Mutating a nanobody against the minor tail protein of Azospirillum baldaniorum

The target is the minor tail protein of Azospirillum baldaniorum: MEGLLPNPYPNIPATPRSTVSAAPRLKFLEYGDGYQQVARDGINALDREMTLVHEYLDSVVAGTLRAFLTANYGQVVTCPTVGDNITRNWLLREWSEQFDGNTSFQFQVKLIETH

The starting nanobody, numbered sequentially along its chain, is: QVQLVETGGGSVQAGDSLTLSCAASERTFSNNFAGWYRQVPGKEREPVAALAGPGGITNYADSVEGRFTISRDNAKNTMYLRMSSLKPEDTAVYYCAAYRRTTLLGGSVYWGQGTQVTVSS

Backbone model:
């Protein structure tokens, strides 16, 4: 998608059950004598994973979030990071929905940082 | 604080069209989740339509899909609800709402004061 800016993740508050973790990329260099070293796997070898939790969404809000996710999977989106509130680039990895009757939805949205 | 003001309500006949406007006191609709809700006295406020994201991704309640269109004009900081083929059951007070995130984990839903729409048979 040359020339396009990433779409911002919808400005729906996430709950405190949202999380972020770091997933360093490491490589193990093995030598002929059995010696092993650990090094970073390239530039920007620290990737974050984030799970956003949205709760108690009504059907229209939920439908709009679902449409956003469906339209943007496989593309980069921007979103502030849980904890430090720094906006980063993310790839939408997956999401799940739970419907608790006729009136409210919960989403869990999993994002992988991109560089 | 975001202030939201609805305009455009009124009395119309069944089958007529009406467009509601929601003006925000500060930049609100370009990246914020926003929508329209309605309330009939004695019932809970119900969702009608919502939009999110820069692409104008939208969703509608089943009862209004195909008849109502939500849109925005970011230059005027205004959100719209174009209502066509109005029915008496669309009679309600219509509210605009916007989510304003103060942090990723926090935020508020801001509501307008409402505008009456009355549809006579």
């Amino acid at each position: 998608m040359e020339g396009l800016l990433p779409n911002p993740y919808p400005n729906i508050p996430a709950t405190p059950r949202s999380t972020v973790s770091a997933a360093p990329r490491l490589k193990f260099l093995e030598y002929g004598d059995g010696y092993q070293q650990v090094a970073r796997d390239g530039i920007n070898a620290l990737d974050r994973e984030m799970t956003l939790v949205h709760e108690y969404l009504d059907s229209v809000v939920a439908g709009t979030l679902r449409a956003f996710l469906t339209a943007n999977y496989g593309q980069v989106v921007t979103c502030p990071t849980v904890g430090d509130n720094i906006t980063r680039n993310w790839l939408l990895r997956e999401w799940s929905e739970q419907f608790d009757g006729n009136t409210s939805f919960q989403f869990q949205v999993k994002l992988i940082e991109t560089h | 604080q975001v202030q939201l003001v609805e305009t455009g309500g009124g009395s119309v006949q069944a089958g007529d069209s009406l467009t509601l406007s929601c003006a925000a006191s500060e930049r609100t609709f370009s990246n914020n989740f926003a929508g329209w809700y309605r309330q009939v006295p004695g019932k809970e406020r119900e969702p009608v339509a919502a939009l999110a994201g820069p692409g104008g991704i939208t969703n509608y309640a089943d009862s209004v899909e195909g008849r109502f269109t939500i849109s925005r004009d970011n230059a005027k900081n205004t959100m719209y609800l174009r209502m066509s083929s109005l029915k008496p059951e669309d009679t309600a007070v219509y509210y605009c709402a916007a989510y304003r995130r103060t942090t990723l984990l926090g935020g508020s839903v801001y509501w307008g004061q409402g505008t009456q729409v009355t549809v006579s048979s």

All structures and effects on binding described here are computed rather than measured.

The first mutant is p.Arg100Gln/p.Arg101Ser, in CDR3. In the parent, Arg100 has no lasting contact, while Arg101 lies against and hydrogen-bonds to target Asn11. The pair is predicted to be very harmful. No reliable complex emerges, perhaps because serine is too short to reach Asn11, although the two mutations cannot be separated.

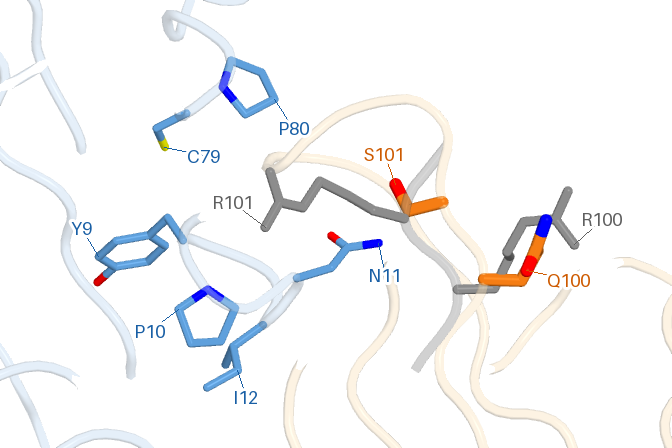
The p.Arg100Gln/p.Arg101Ser site near target Pro10, Asn11 and Ile12, with old side chains gray, new ones orange and target residues blue. Only one of the repeated predictions is pictured each time, with dashes for its possible hydrogen bonds; the text counts only contacts that most of the models share.

The mutant p.Ala50Phe/p.Arg101His/p.Leu104Ile alters the contacts of Ala50 with target Val60, Arg101 with target Asn11, and Leu104 with target Ala14, Leu52, Pro80, Thr81 and Val82. It ranks far worse. Its pose is uncertain, but crowding at position 50 and shorter reach at 101 are plausible causes.

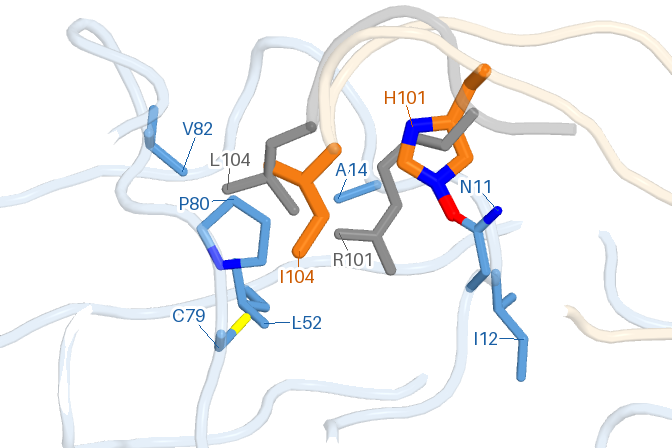
Mutations p.Arg101His/p.Leu104Ile with target Asn11, Ala14, Pro80 and Val82.

In p.Ala50Gln/p.Leu105Trp, larger residues replace the alanine beside target Val60 and the leucine resting on target Ala14 and Pro16. This mutant is greatly inferior by the score. It cannot be placed with confidence, and either side chain may be too bulky.

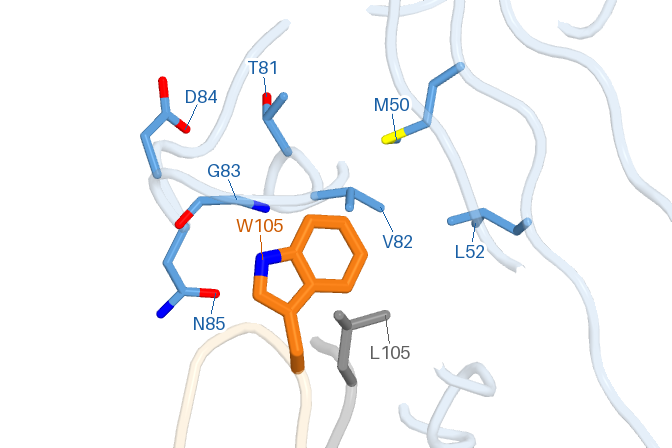
Mutation p.Leu105Trp, superposed on the parent's pose, near target Thr81, Val82 and Asn85.

Next comes p.Phe33Leu/p.Ala52Leu. Phe33 in CDR1 covers target Ile12, Val61 and Thr64, whereas Ala52 in CDR2 only grazes target Pro10 and Thr64. The mutant ranks far better and becomes the parent. Leu33 keeps all three contacts and adds a backbone hydrogen bond to target Asn11, while the new Leu52 reaches target Pro10 and Phe68. Together the leucines probably fill this largely nonpolar surface more closely.

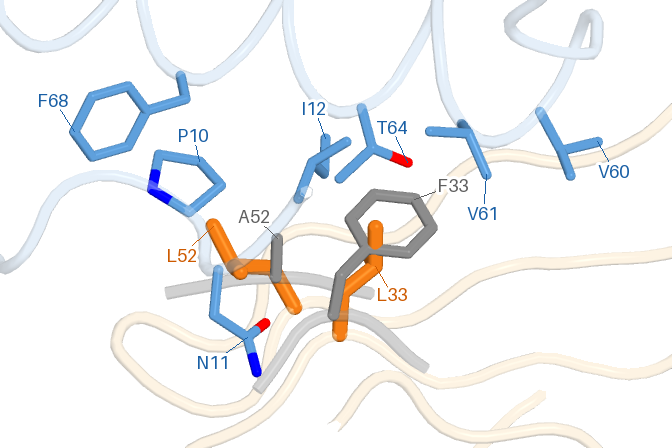
Mutations p.Phe33Leu/p.Ala52Leu among target Pro10, Ile12, Val61, Thr64 and Phe68.

With p.Leu33Thr/p.Leu105Phe, one of those leucines changes along with Leu105, which now touches target Ala14. The combination is predicted to be very harmful. Phe105 spreads over target Ala14, Thr15, Pro16, Ser18 and Val82, but Thr33 loses target Thr64 and the bond to Asn11. A smaller, more polar residue at 33 may cost more than the ring contributes.

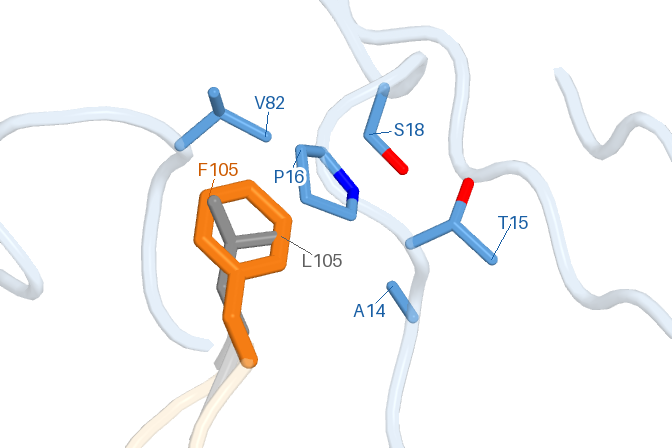
Mutation p.Leu105Phe beside target Ala14, Thr15, Pro16, Ser18 and Val82.

The mutant p.Leu33Lys/p.Leu52Arg puts positive charges where the binder's Leu33 meets target Ile12, Val61 and Thr64 and its Leu52 meets target Pro10 and Phe68. It ranks far worse and has no dependable pose. Burying charges against these uncharged residues would likely be costly.

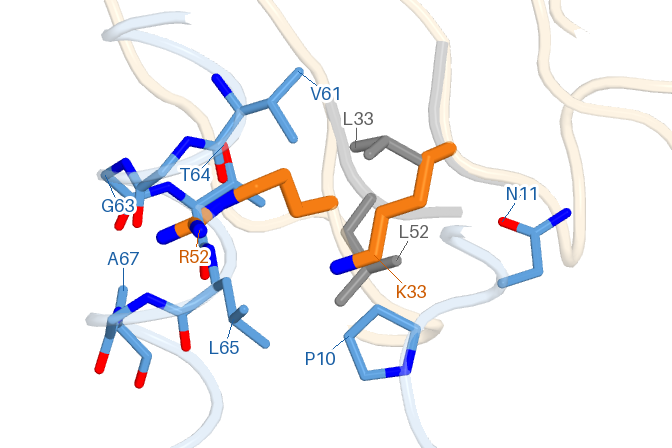
Mutations p.Leu33Lys/p.Leu52Arg, superposed on the parent's pose, near target Pro10, Val61 and Thr64.

Three hydroxyl groups enter with p.Ala34Ser/p.Gly55Ser/p.Val109Thr. Of the old residues, only Gly55 even brushes the target, at Glu2. The mutant is superior by the score and is carried forward. None of the new residues makes a steady contact, so any effect is presumably indirect. The binder's Leu52 trades target Phe68 for Ile12 and Thr64, and its Ala50 gains target Val61, but these shifts do not clearly explain the result.

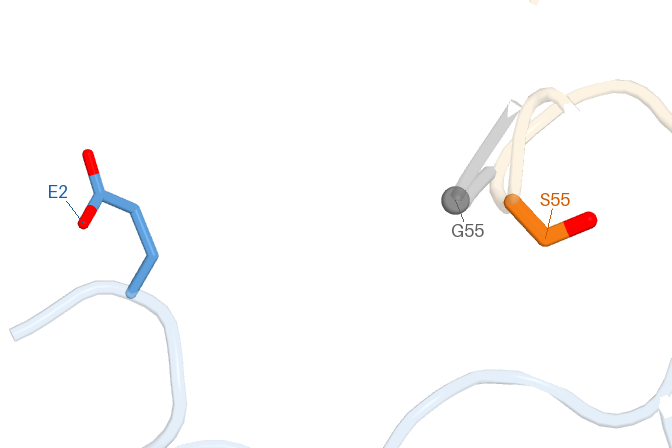
Mutation p.Gly55Ser with target Glu2.

In the parent of p.Ala50Tyr/p.Asn59Pro/p.Leu104Ile, Ala50 touches target Val60 and Val61, and Asn59 lies on target Gly63 and Thr64 while bonding to the Val60 backbone. Leu104 meets target Pro80 and Val82, with a backbone bond to Asn85. The set is predicted to be very harmful. No credible pose results; tyrosine may crowd the valines, and proline could distort the binder's backbone.

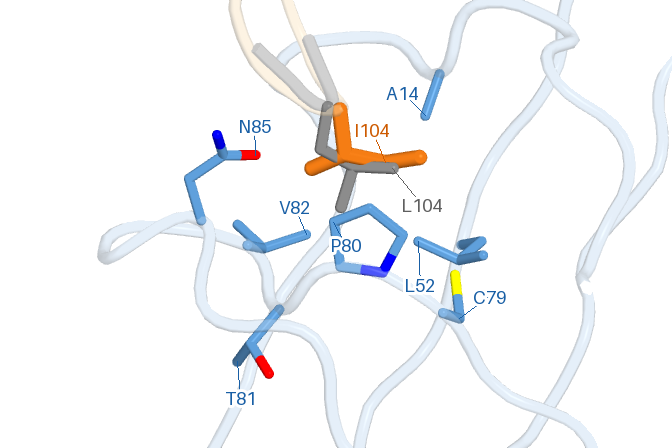
Mutation p.Leu104Ile near target Leu52, Pro80, Val82 and Asn85.

The pair p.Leu33Ser/p.Ala50Asp changes Leu33, on target Ile12 and Val61, and Ala50, on target Val60 and Val61. By the score it is far inferior, and its placement is unresolved. A hydroxyl and a carboxylate are probably poor partners for these hydrocarbon side chains.

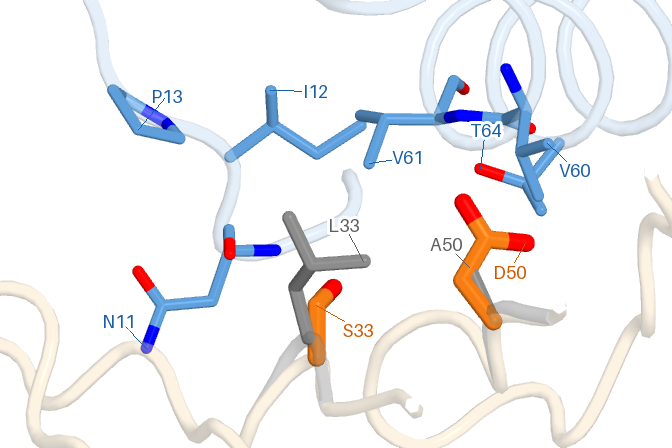
Mutations p.Leu33Ser/p.Ala50Asp, superposed on the parent's pose, near target Ile12, Val60 and Val61.

In p.Leu52Ile/p.Arg101Tyr/p.Leu105Gly, the outgoing residues contact target Pro10, Ile12 and Thr64 (position 52), Asn11 (101), and Ala14 and Thr15 (105). The mutant ranks far worse. Ile52 exchanges target Ile12 for Phe68, Tyr101 lies on target Pro13 with a backbone bond to Asn11, and Gly105 scarcely reaches target Ala14. Losing the arginine and leucine side chains plausibly weakens the modelled grip on this target loop.

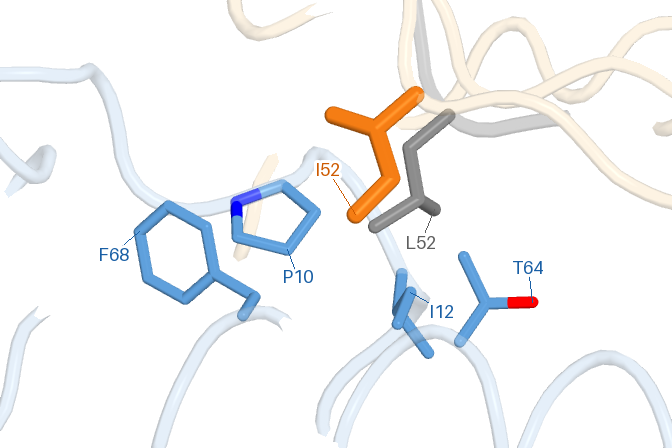
Mutation p.Leu52Ile among target Pro10, Ile12, Thr64 and Phe68.

The mutant p.Ile57Phe/p.Leu105Arg replaces Ile57, which sits on target Thr64, Ala67 and Phe68, and Leu105, on target Ala14 and Thr15. It is predicted to be harmful. Arg105 adds packing and a hydrogen bond at target Pro16, while Phe57 leaves target Thr64 for Ala71. Asn59 also loses its bond to target Val60, suggesting that the ring disturbs how CDR2 sits on the helix.

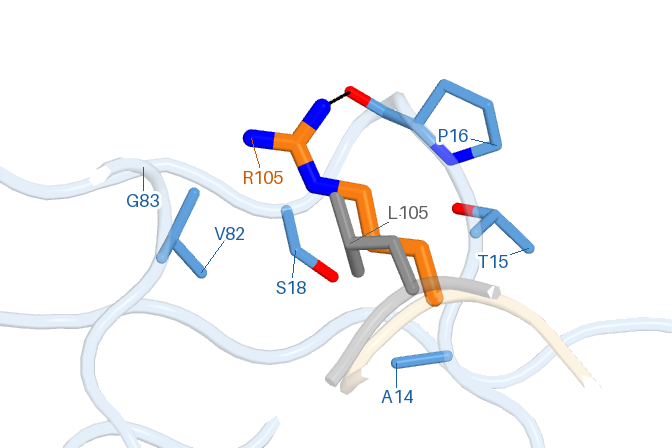
Mutation p.Leu105Arg beside target Ala14, Thr15 and Pro16.

Two CDR3 contacts change in p.Arg101Lys/p.Thr103Glu: Arg101 with target Asn11, and Thr103 with target Asn85. The mutant ranks worse. Both new residues only skim their partners. Lysine keeps the charge but not the hydrogen bond, so the shape of arginine's guanidinium group may matter, though glutamate could share the cost.

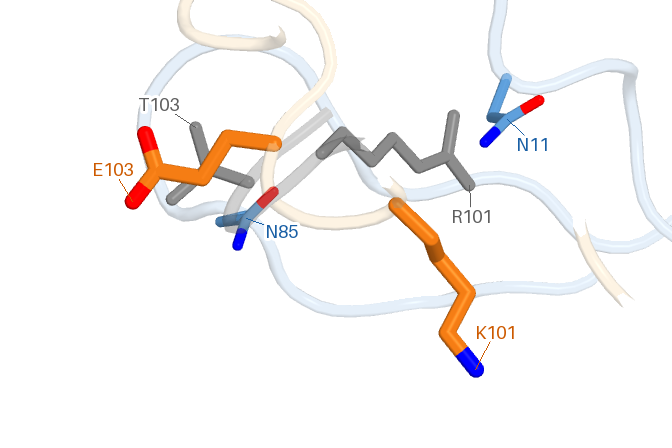
Mutations p.Arg101Lys/p.Thr103Glu with target Asn11 and Asn85, the parent superposed on the mutant's pose.

In CDR2, p.Leu52Glu/p.Ile57Trp replaces the leucine on target Pro10, Ile12 and Thr64 and the isoleucine on target Thr64, Ala67 and Phe68. It proves far inferior by the score. Glu52 bonds to the backbone of target Asn11 but gives up Ile12, and Trp57 trades target Thr64 for Ala71. The binder's Asn32 and Asn59 both lose hydrogen bonds. Charge and bulk seem poorly accommodated here.

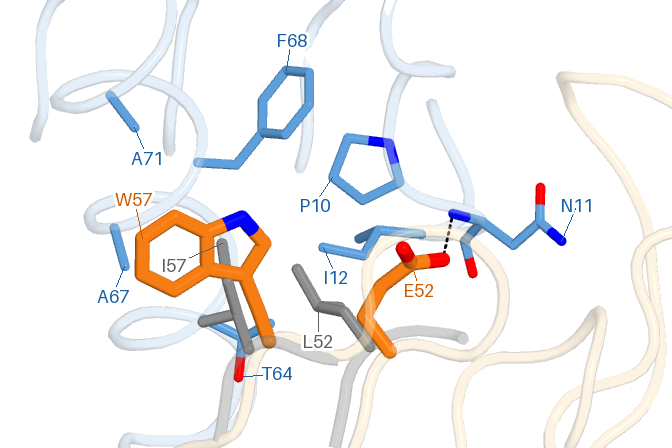
Mutations p.Leu52Glu/p.Ile57Trp near target Pro10, Asn11, Thr64, Phe68 and Ala71.

The mutant p.Asn31Gln/p.Leu33Tyr/p.Leu52Ile changes Asn31, barely in reach of target Asn11, and the two leucines that share target Ile12. These mutations are predicted to be very harmful. Gln31 gains a backbone bond to target Asn11, but Tyr33 retains only target Val61, and Ile52 only target Pro10 and Thr64. Neither now covers Ile12, which suggests that shape matters as well as hydrophobicity.

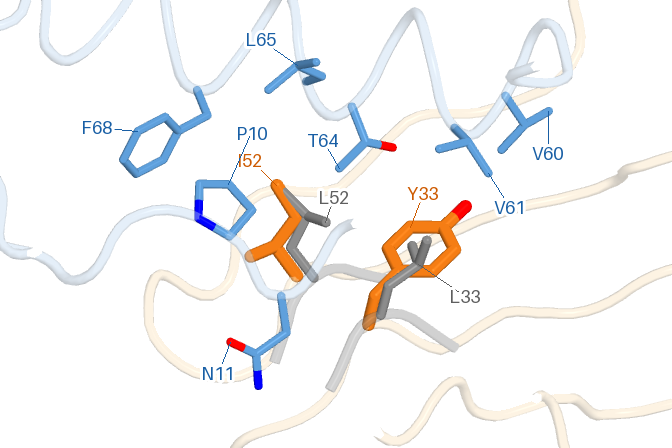
Mutations p.Leu33Tyr/p.Leu52Ile near target Pro10, Val61 and Thr64.

Each CDR is altered in p.Asn32His/p.Ile57Val/p.Leu104Ile. Asn32 hydrogen-bonds to target Asn11, Ile57 spans target Thr64, Ala67 and Phe68, and Leu104 meets target Pro80, Val82 and Asn85. The mutant ranks worse. His32 loses the bond and Val57 reaches only target Thr64. Ile104 keeps its contacts and adds target Leu52, so the other two mutations are the likelier causes.

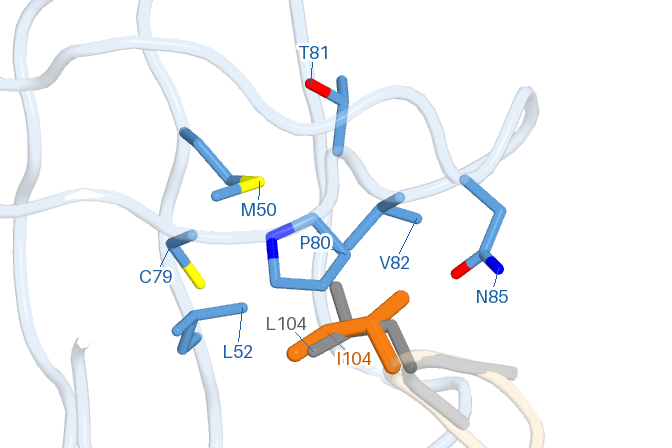
Mutation p.Leu104Ile among target Leu52, Pro80, Val82 and Asn85.

The pair p.Pro54Ala/p.Arg100Ile removes a proline resting on target Pro8 and an arginine with no stable partner. It is predicted to be helpful, and the mutant becomes the parent. Ala54 hardly touches target Pro8 and Ile100 makes no steady contact, so the contacts do not account for the gain.

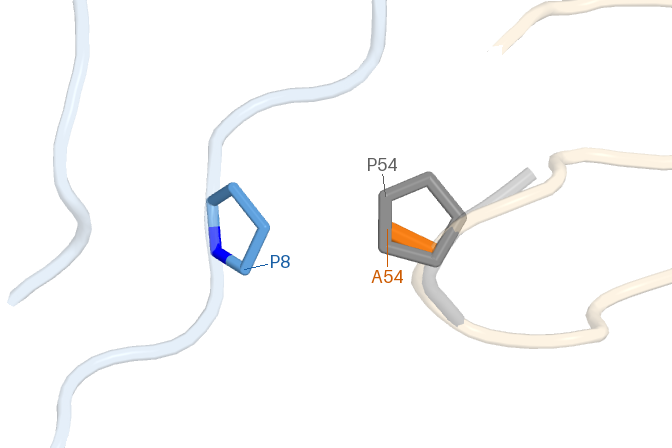
Mutation p.Pro54Ala beside target Pro8.

In p.Asn31His/p.Ser55Leu/p.Asn59Thr, Asn31 and Ser55 start out just grazing target Asn11 and Phe68, respectively, while Asn59 lies along target Val60, Gly63 and Thr64. The mutant is inferior by the score. His31 remains marginal, Leu55 meets target Asn7 and Phe68, and Thr59 adds hydrogen bonds to target Thr64. However, the binder's Ala50 loses target Val61 and its Leu52 loses target Ile12, which may outweigh those additions.

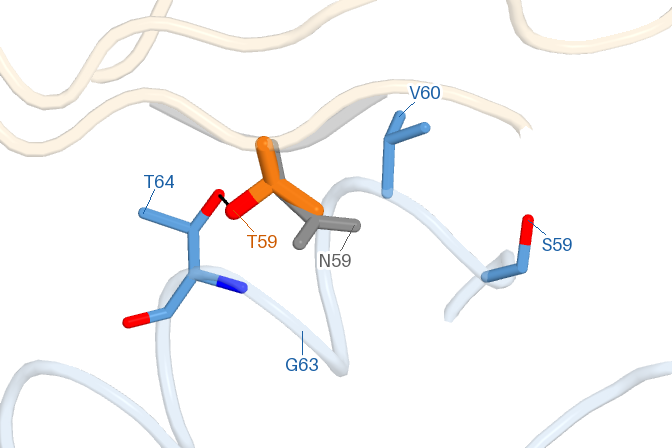
Mutation p.Asn59Thr beside target Val60, Gly63 and Thr64.

The best design overall carries p.Phe33Leu/p.Ala34Ser/p.Ala52Leu/p.Pro54Ala/p.Gly55Ser/p.Arg100Ile/p.Val109Thr. It ranks far better than the starting nanobody, and its interface is predicted with confidence.

Its sequence is: QVQLVETGGGSVQAGDSLTLSCAASERTFSNNLSGWYRQVPGKEREPVAALLGASGITNYADSVEGRFTISRDNAKNTMYLRMSSLKPEDTAVYYCAAYIRTTLLGGSTYWGQGTQVTVSS

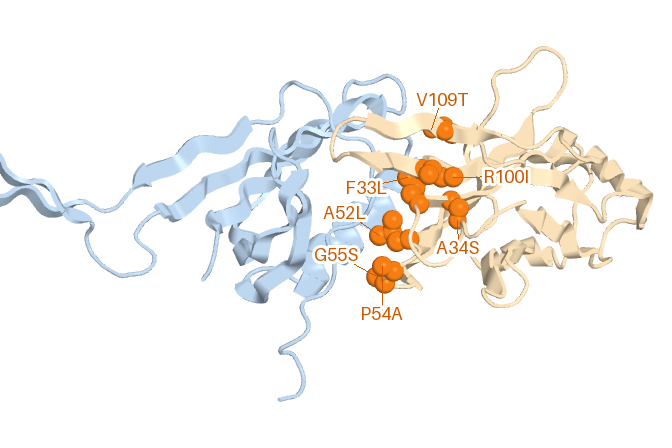
The final complex, with the target pale blue, the binder pale orange and side chains that differ from the start as orange spheres.

The predictions favor a binder that covers the target's Pro10 to Ala14 loop and the helical surface from Val60 to Phe68 with well-fitted aliphatic side chains. Leucines at binder positions 33 and 52 share target Ile12, a small alanine at 50 faces target Val60 and Val61, and isoleucine at 57 spans target Thr64, Ala67 and Phe68, with Asn59 alongside. Target Asn11 appears best served by hydrogen bonds from the binder's Asn32 and Arg101. In CDR3, Tyr99 lies along target Asn11 to Pro13, Thr103 meets target Asn85, Leu104 covers target Pro80 and Val82, and Leu105 touches target Ala14. Framework Tyr37 and Pro47, never varied, contact target Asp58.

The predictions disfavor polar or charged residues at binder positions 33 and 52, isoleucine at 52, larger residues at 50, aromatic rings or valine at 57, and the replacements tried for Arg101 and Leu105. Because every mutant carries several mutations, these preferences remain inferences. Extra contacts at the edge do not rescue mutants that also lose central ones, whereas changes at positions with little target contact can improve the ranking.